Researcher: The target is a MoaD family protein from Vulcanisaeta, possibly a single domain of it, and the binder is an antibody Fv.

Target: MYLITMKVRVVLSANLHELASSVSLVVQVPNEYTVRDLIIKLGELNPEIPKILLRGGELSESYIVIVNGRDIHWLKGLLTNLNDGDEVLIAPKAFIS

Starting Fv: VH: QVQLQQSGAELVRPGASVTLSCKASGYDFIKSFMHWVKQTPVHGLEWIGTILAILDYTAYNQKFKGKAILTAGKSSSTAYMELRSLTSEDSAVYYCTGRTETSSYWGQGTLVTVSA VL: DVVMTQTPLSLPVSLGDQASISCRSSQSLVSTKGETTLHWYLQKPGQSPNLLIYKVSNRASGVPDRFSGSGSGTDFTLKISRVEAEDLGVYFCSQDDLARRTFGGGTKLEIK

Predicted complex (target, then binder):
């Protein structure tokens, strides 16, 4: 039984923060949550968020997800485990040269 | 042509703070990560942190959290790094830097000397 | 955090020699897309560092073909087939992506 949750700070850009009604938010989630779990959880704010980010179960090629300054593509991708106090940036690649 | 022009050398007392600047030109500063790197003979190159101005996003090496604060002026295309509570351990050359897939850009470096 | 360990720390050579520098990472540098984010920088005396090799084996713009990089996973090597005076300086391996970077401790290439 989980008695411990963790807090993850999520920074959203552009139309993602419009859908979430916030540029940055703290999400309380169970231990052992992955990036995929977090993205699905954000659907509680707006169900369009996971639809935009996940295509065929994979991260959309139009977006980048960065956990504590590191692109998840060289962590475990969507299966990257989150820890208490982690910072997750989700942004369209078009915002990055 | 890409240029990163850093502010001049600093001679400062222990306990003070200093702010270094890095003015960028020749590329899309606002949509590019700008990194800061410390160089000493003992530790070589150490990544301090990065800023992405379009998102007001920063990330830091844990070693430098609380020591360094990164900001940017979007209209001036200038990145800033404040170093707080200086000690002799902060004496170093500091670089601002970025890159594309195939090349890199580095400022000329700013020497910070912390001396009583 | 990824730890990058370079050997040797100092590499004395004669001009014309082959030189080899090793870099080992504490964890695999292969991304989920199969790319390896290991790079090499050269800092010549009195200059800022500059990109030499990206993604293990690709020479950056203007880098002569006497420089080659190789390796996989956690073990990487930079080779210089025939050292010239302009090659002297400190070589750093690096893992870097868009937002976070880690450097090896450096290898000073110097004349005997």
């Amino acid at each position: 039984m989980y008695l411990i949750t963790m807090k993850v700070r999520v920074v959203l850009s552009a139309n993602l923060h419009e859908l979430a009604s916030s540029v940055s938010l703290v999400v309380q989630v169970p231990n052992e949550y992955t990036v995929r779990d977090l993205i699905i959880k954000l659907g509680e704010l707006n169900p369009e968020i996971p639809k935009i980010l996940l295509r065929g179960g994979e991260l959309s090629e139009s977006y980048i997800v960065i956990v504590n300054g590191r692109d998840i593509h060289w962590l475990k991708g969507l299966l990257t485990n989150l820890n208490d106090g982690d910072e997750v940036l989700i942004a369209p690649k078009a915002f990055i040269s | 042509q890409v240029q990163l022009q850093q502010s001049g050398a600093e001679l400062v007392r222990p306990g003070a703070s200093v702010t270094l600047s890095c003015k960028a030109s020749g590329y899309d500063f606002i949509k590019s990560f700008m990194h800061w790197v410390k160089q000493t003979p003992v530790h070589g190159l150490e990544w301090i942190g990065t800023i992405l101005a379009i998102l007001d996003y920063t990330a830091y090496n844990q070693k430098f959290k609380g020591k360094a604060i990164l900001t940017a002026g979007k209209s001036s295309s200038t990145a800033y790094m404040e170093l707080r509570s200086l000690t002799s351990e902060d004496s170093a050359v500091y670089y601002c830097t970025g890159r594309t897939e195939t090349s890199s850009y580095w400022g000329q470096g700013t020497l910070v000397t912390v001396s009583a | 955090d990824v730890v990058m360990t370079q050997t040797p720390l100092s590499l004395p050579v004669s001009l014309g020699d082959q030189a080899s520098i090793s870099c080992r990472s504490s964890q695999s540098l292969v991304s989920t897309k199969g790319e390896t984010t290991l790079h090499w920088y050269l800092q010549k005396p009195g200059q800022s560092p500059n990109l030499l090799i990206y993604k293990v084996s690709n020479r950056a713009s203007g880098v002569p073909d006497r420089f080659s990089g190789s390796g996989s996973g956690t073990d990487f090597t930079l080779k210089i087939s025939r050292v010239e005076a302009e090659d002297l300086g400190v070589y750093f391996c690096s893992q870097d992506d868009l937002a976070r970077r880690t450097f090896g401790g450096g290898t000073k290439l110097e004349i005997k």

Where is the site?

Modeller: Every structure and binding outcome here is predicted, with nothing measured. Numbering is sequential along each chain; H: and L: mark the antibody's heavy and light chains, and unprefixed residues are the target's. The heavy chain covers strand residues S13, E87 and L89 and the tail, F95 to S97. The light chain covers I64, I66, the loop from N68 to D71, and a helix bearing H73 and W74.

Researcher: Take the start as the working design. H:D28 in CDR-H1 grazes S97, and L:L29 in CDR-L1 grazes W74. Are H:D28G and L:L29S tolerated without loss of affinity?

Modeller: No, predicted affinity drops sharply. The mutant has no reliable pose, so contacts can't explain why. Both swaps might loosen their loops.

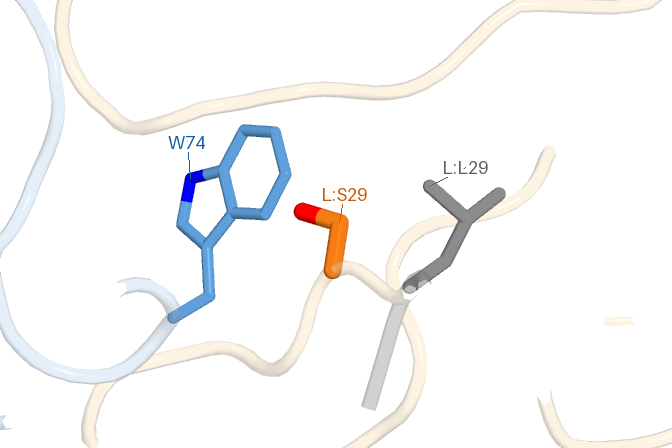
L:L29S beside W74, laid onto the earlier pose, with the old side chain gray, the new one orange and target residues blue. Each close-up shows one of several predicted models, with close polar atoms joined by dashes; only those that persist from model to model count as bonds in the text.

Researcher: H:K31 rests on F95 and hydrogen-bonds to S97 through its backbone. L:T32 bonds to H73 and touches K76. Do H:K31R and L:T32R improve binding?

Modeller: No, they're predicted to be roughly neutral, so neither is kept. Both backbone-to-backbone bonds survive. H:R31 adds a bond to the F95 backbone, while L:R32 reaches G77 but loses threonine's side-chain bond to H73. These changes may cancel.

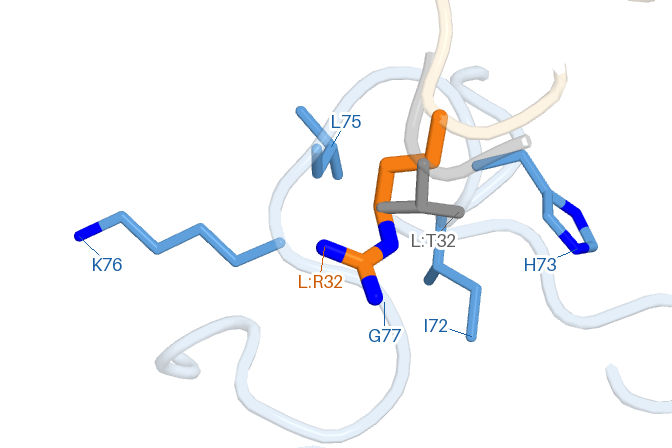
L:T32R beside H73, K76 and G77.

Researcher: H:Y57 in CDR-H2 bonds to the G69 backbone and lies against E87 and L89, while L:T32 holds H73. Is H:Y57H with L:T32Y a gain, a loss or neutral?

Modeller: A large predicted loss, with no dependable placement. Histidine may lack tyrosine's reach, or the new light-chain ring may crowd the helix.

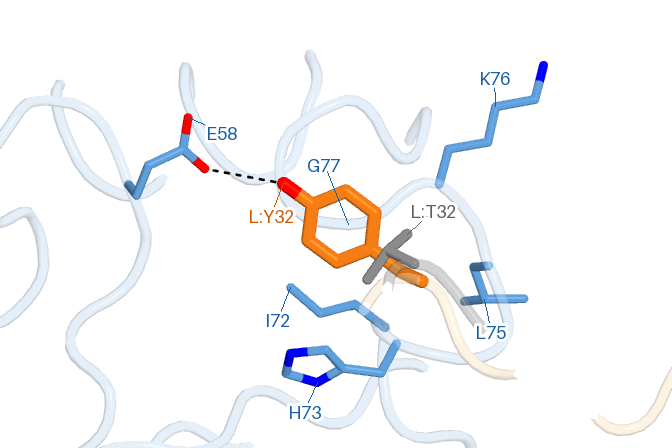
L:T32Y beside H73, K76 and G77.

Researcher: H:L55 in CDR-H2 touches S13, L89 and F95, and L:S31 touches H73 and W74. Are H:L55P and L:S31T tolerated?

Modeller: Yes, and predicted affinity even improves greatly, making this the working design. H:P55 leaves F95 and lies along V11, L12, S13 and L89, while L:T31 keeps H73. The target's I96 moves from H:F33 and H:L52 to H:Y27 and H:S32, and H:F33 meets I64. Compact, rigid proline may fit the strand better and let the tail resettle, though the two swaps can't be separated.

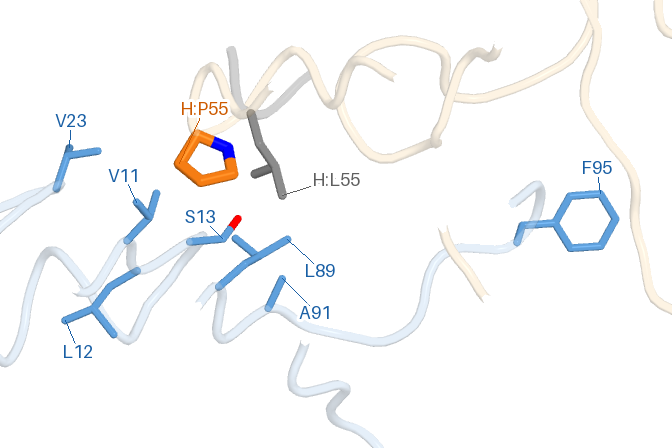
H:L55P among V11, L12, S13, L89 and F95.

Researcher: H:Y57 still holds G69 and L89. L:D97 in CDR-L3 now forms a salt bridge with R70 and bonds to the D71 backbone. Do H:Y57L and L:D97N improve binding?

Modeller: No, modelled binding is much worse, and the pose is uncertain. Leucine lacks tyrosine's hydroxyl and asparagine lacks aspartate's charge, so either could weaken the hold on that target loop.

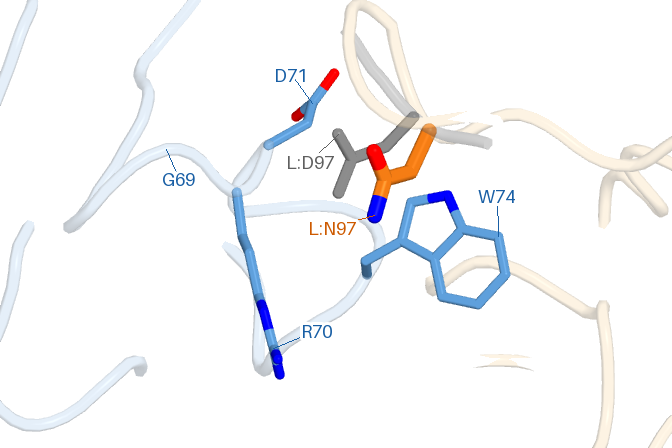
L:D97N beside G69, R70, D71 and W74.

Researcher: H:R99 in CDR-H3 pairs backbones with S97, and L:T31 touches H73. How would you label H:R99N with L:T31S?

Modeller: A large computed loss. H:N99 has no lasting target contact, suggesting that the side chain helps position that backbone bond. L:S31 touches both H73 and W74, but W74 trades L:L29 and L:Q95 for other partners, and L:T32 loses a bond to H73. Either swap could be responsible.

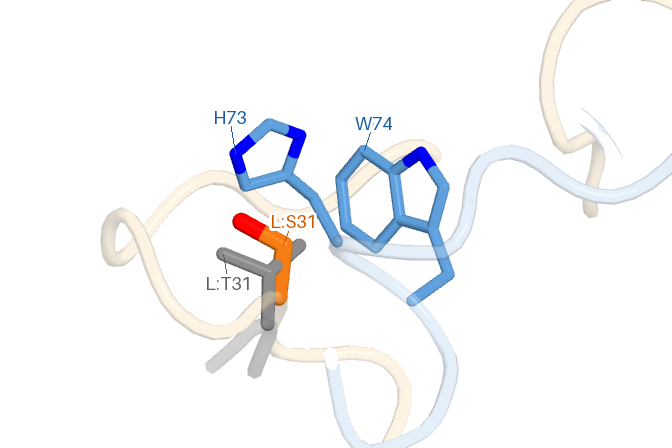
L:T31S beside H73 and W74.

Researcher: In CDR-L1, L:T31 touches H73, L:T36 has no stable contact, and L:T37 brushes W74. Does affinity survive L:T31S, L:T36S and L:T37L?

Modeller: No, predicted affinity falls. L:S31 and L:L37 both meet W74 and L:S36 grazes it, but L:S31 lets go of H73. Across the interface, I96 slips from H:Y27 and H:S32 back to H:F33. Extra packing around the tryptophan may come at the tail's expense.

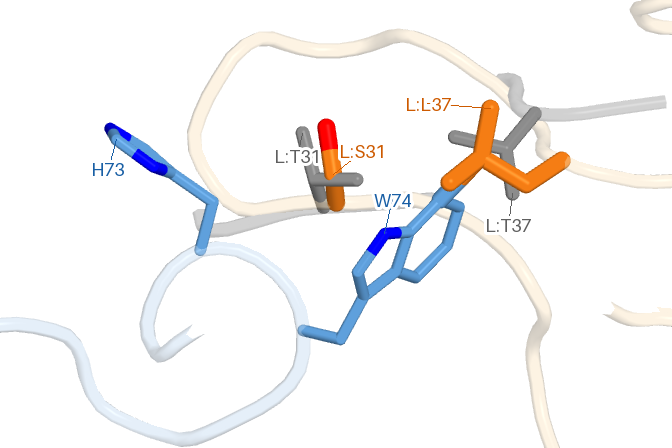
L:T31S and L:T37L beside H73 and W74.

Researcher: H:P55 lines V11 to S13 and L89. L:K33 touches H73 and forms a salt bridge with E61. Do H:P55L and L:K33Y help binding?

Modeller: No, they're expected to weaken it greatly. Leucine gives up V11 and L12, and I96 returns to its starting partners. Tyrosine bonds to H73 but can't replace the charge pair with E61. Both losses plausibly contribute.

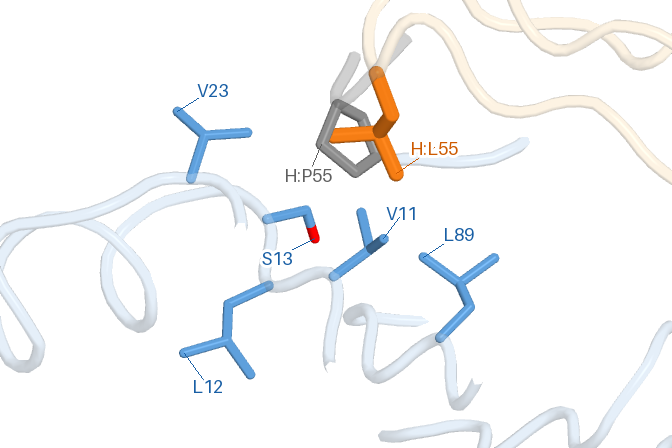
H:P55L among V11, L12, S13 and L89.

Researcher: H:L52 just reaches L89, and H:T100 in CDR-H3 skims F95 and I96. Gain, loss or neutral for H:L52I with H:T100I?

Modeller: A predicted loss. H:I52 only brushes I96, H:I100 has no persistent contact, and I96 again leaves H:Y27 and H:S32. These marginal residues may shape the space for the tail, where added hydrophobicity doesn't ensure a fit.

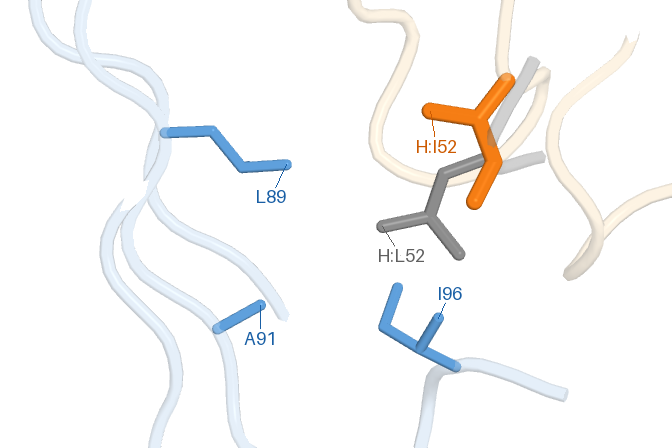
H:L52I near L89, A91 and I96.

Researcher: H:Y27 in CDR-H1 and H:Y105 in CDR-H3 both press against I96. Are H:Y27G and H:Y105L tolerated?

Modeller: No, computed affinity is lower. Neither replacement stays in touch with the target, and H:F33 loses its backbone bond to I96. The two rings probably form walls around that hydrophobic side chain.

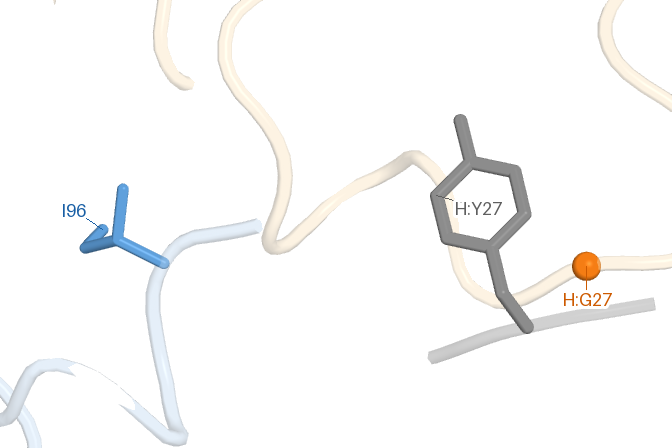
H:Y27G beside I96.

Researcher: H:L52 grazes L89, and L:K33 pairs with E61 beside H73. Do H:L52E and L:K33F improve binding?

Modeller: No, predicted binding is far worse, with no trustworthy pose to inspect. Phenylalanine can't form the salt bridge, and glutamate would bring a charge near hydrophobic L89. Either might be costly.

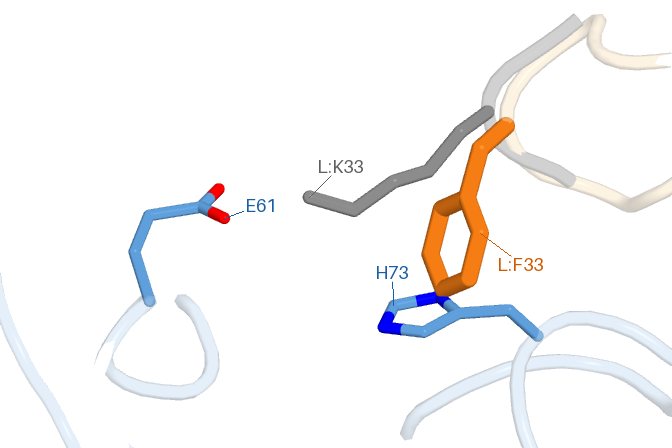
L:K33F near E61 and H73, laid onto the earlier pose.

Researcher: H:K31 now brushes A94, H:R99 bonds to S97, and H:T100 skims F95 and I96. What label fits H:K31R, H:R99N and H:T100D together?

Modeller: A large predicted loss, and the mutant can't be placed with confidence. I suspect the CDR-H3 swaps, since H:K31R appears in a neutral mutant, whereas H:R99N appears in another heavy loss and aspartate is a poor match for hydrophobic tail residues.

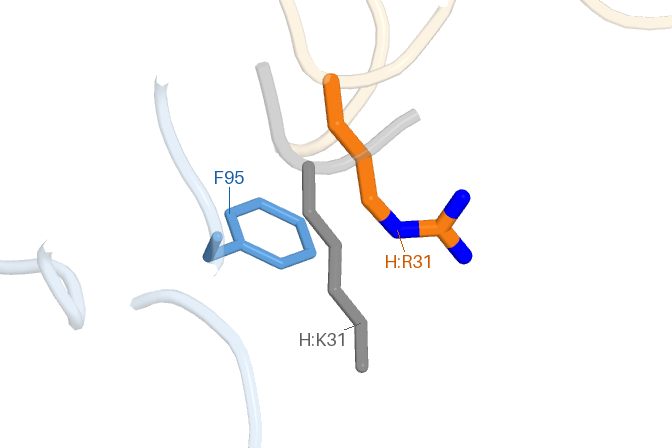
H:K31R beside F95.

Researcher: H:Y27 lies against I96, and H:T58 in CDR-H2 lightly touches E87. Are H:Y27I and H:T58F tolerated?

Modeller: No, modelled affinity declines. H:F58 still only grazes E87, while H:I27 loses I96 and the backbone bond between H:F33 and I96 disappears. That echoes the glycine mutant and suggests that branched isoleucine lacks the ring's reach.

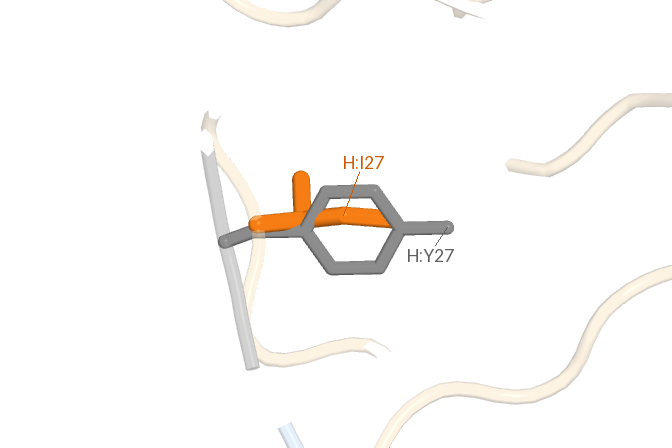
H:Y27I, with the old binder laid onto the new pose and no target residue close enough to draw.

Researcher: H:G98 in CDR-H3 skims I96 and S97, and L:Q95 in CDR-L3 rests against W74. Do H:G98M and L:Q95W improve binding?

Modeller: No, predicted binding is far worse, and without a reliable pose there are no contacts to explain it. Both swaps add bulk, so methionine may crowd the tail, or the new tryptophan may not fit beside W74.

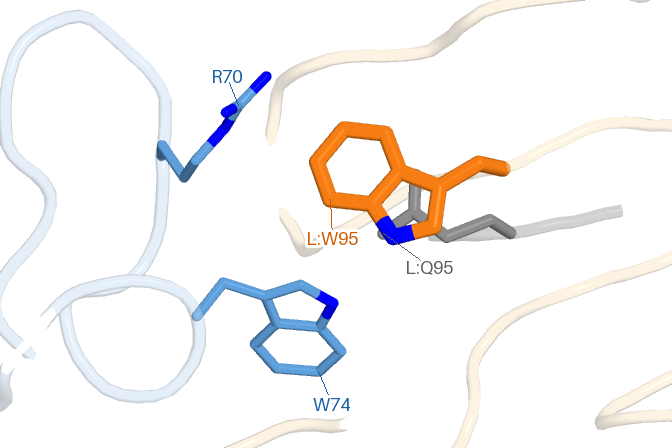
L:Q95W near R70 and W74.

Researcher: H:Y27 contacts I96, and H:I54 in CDR-H2 bonds to S13 through its backbone. Is H:Y27F with H:I54L a gain, a loss or neutral?

Modeller: A predicted gain, and both enter the working design. H:F27 keeps I96, so the hydroxyl seems dispensable, and H:L54 keeps the S13 bond. These unchanged contacts don't explain the gain or show which swap supplies it.

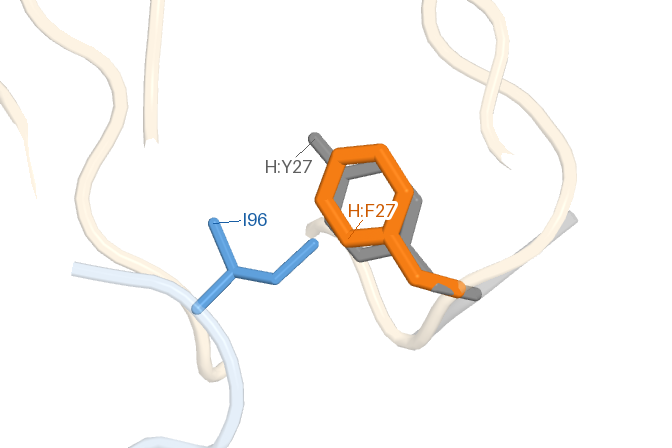
H:Y27F beside I96.

Researcher: H:Y57 bonds to G69 and covers E87 and L89, while L:A99 in CDR-L3 touches I66. Are H:Y57I and L:A99L tolerated?

Modeller: No, computed affinity falls steeply. H:I57 loses the bond and hardly reaches E87 or L89. L:L99 keeps I66 and adds G69, but W74 loses L:V2 and L:Q95. Every mutant replacing H:Y57 fares badly, suggesting that its long ring matters, although each carries a second swap.

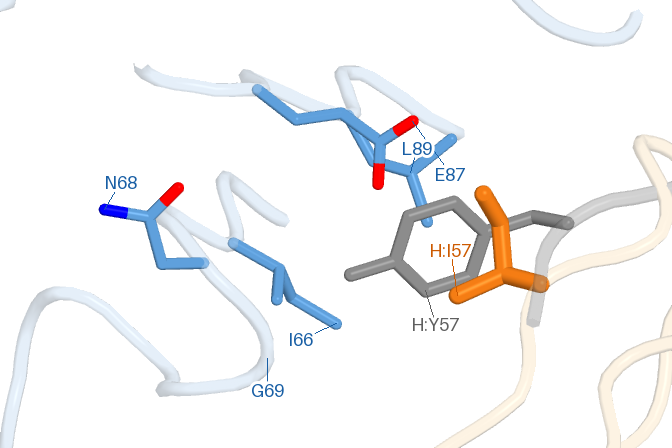
H:Y57I among I66, G69, E87 and L89.

Researcher: H:F27 touches I96. L:D97 pairs with R70, bonds to D71 and touches W74, and L:R101 grazes S97. Do H:F27Y, L:D97P and L:R101K improve binding?

Modeller: Yes, predicted binding improves, so the working design takes all three. H:Y27 meets F95 and I96. L:P97 sits against R70 and W74 with a backbone bond to D71, while L:K101 has no lasting contact. R70 now pairs with framework residue L:D1, and W74 exchanges L:L29 and L:Q95 for L:T31 and L:T37. Proline may stiffen CDR-L3 while L:D1 takes over the salt bridge, but no swap is isolated.

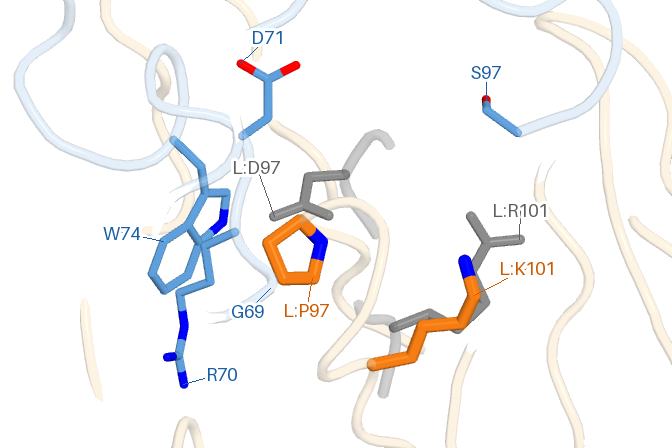
L:D97P and L:R101K near R70, D71, W74 and S97.

Researcher: H:P55 lies along V11 to S13 and L89, and L:T31 touches H73 and W74. Gain, loss or neutral for H:P55F with L:T31S?

Modeller: A large modelled loss, and the pose shifts. H:F55 reaches A91 and F95 but abandons V11 and L12, H:Y27 loses the tail, and L:S31 loses H73. As with leucine, a bulkier residue in place of H:P55 seems to unsettle the tail's packing.

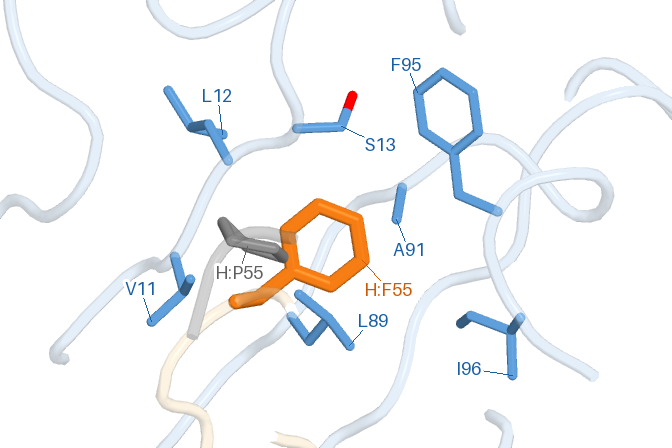
H:P55F among V11, L12, S13, L89, A91 and F95.

Researcher: Which design comes out best overall?

Modeller: The working design carrying H:I54L, H:L55P, L:S31T, L:D97P and L:R101K, with H:Y27 restored. It has a confidently modelled interface and is predicted to bind far better than the start.

Final Fv: VH: QVQLQQSGAELVRPGASVTLSCKASGYDFIKSFMHWVKQTPVHGLEWIGTILALPDYTAYNQKFKGKAILTAGKSSSTAYMELRSLTSEDSAVYYCTGRTETSSYWGQGTLVTVSA VL: DVVMTQTPLSLPVSLGDQASISCRSSQSLVTTKGETTLHWYLQKPGQSPNLLIYKVSNRASGVPDRFSGSGSGTDFTLKISRVEAEDLGVYFCSQDPLARKTFGGGTKLEIK

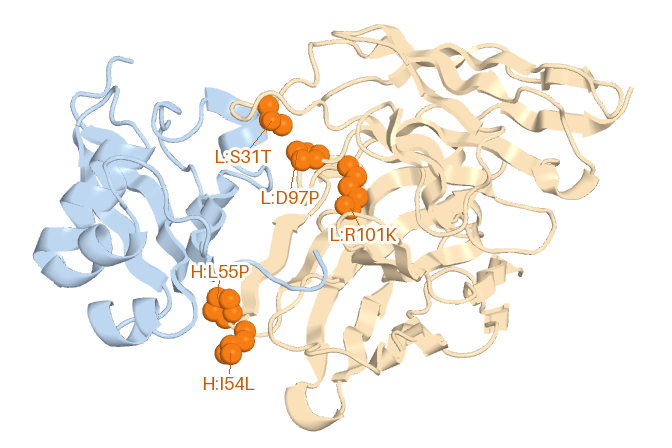
The whole final complex, with the target pale blue, the binder pale orange and side chains that differ from the start as orange spheres.

Researcher: What does this target want from a binder?

Modeller: The swaps come in groups, so individual preferences are inferences. On the heavy chain, the predictions favor compact H:P55 against V11 to S13, tyrosine at H:57 over E87 and L89, and aromatic rings around I96: tyrosine or phenylalanine at H:27, together with H:Y105. Backbone bonds from H:F33 and H:R99 secure the tail.

On the light chain, they favor threonine over serine at L:31, L:T32 bonding to H73, and positive L:K33 facing E61. L:P97 suits the surface by R70 and W74, with L:D1 supplying the charge partner, while L:A99 and L:R100 bond to the backbone of G69 and N68.

They disfavor bulk at H:55, H:98 or L:95, losing the rings around I96, replacing H:Y57 or H:R99, aromatics at L:33, and acidic residues at H:52 or H:100. Extra contacts at a swapped residue seem to count for little when the tail loses its packing elsewhere.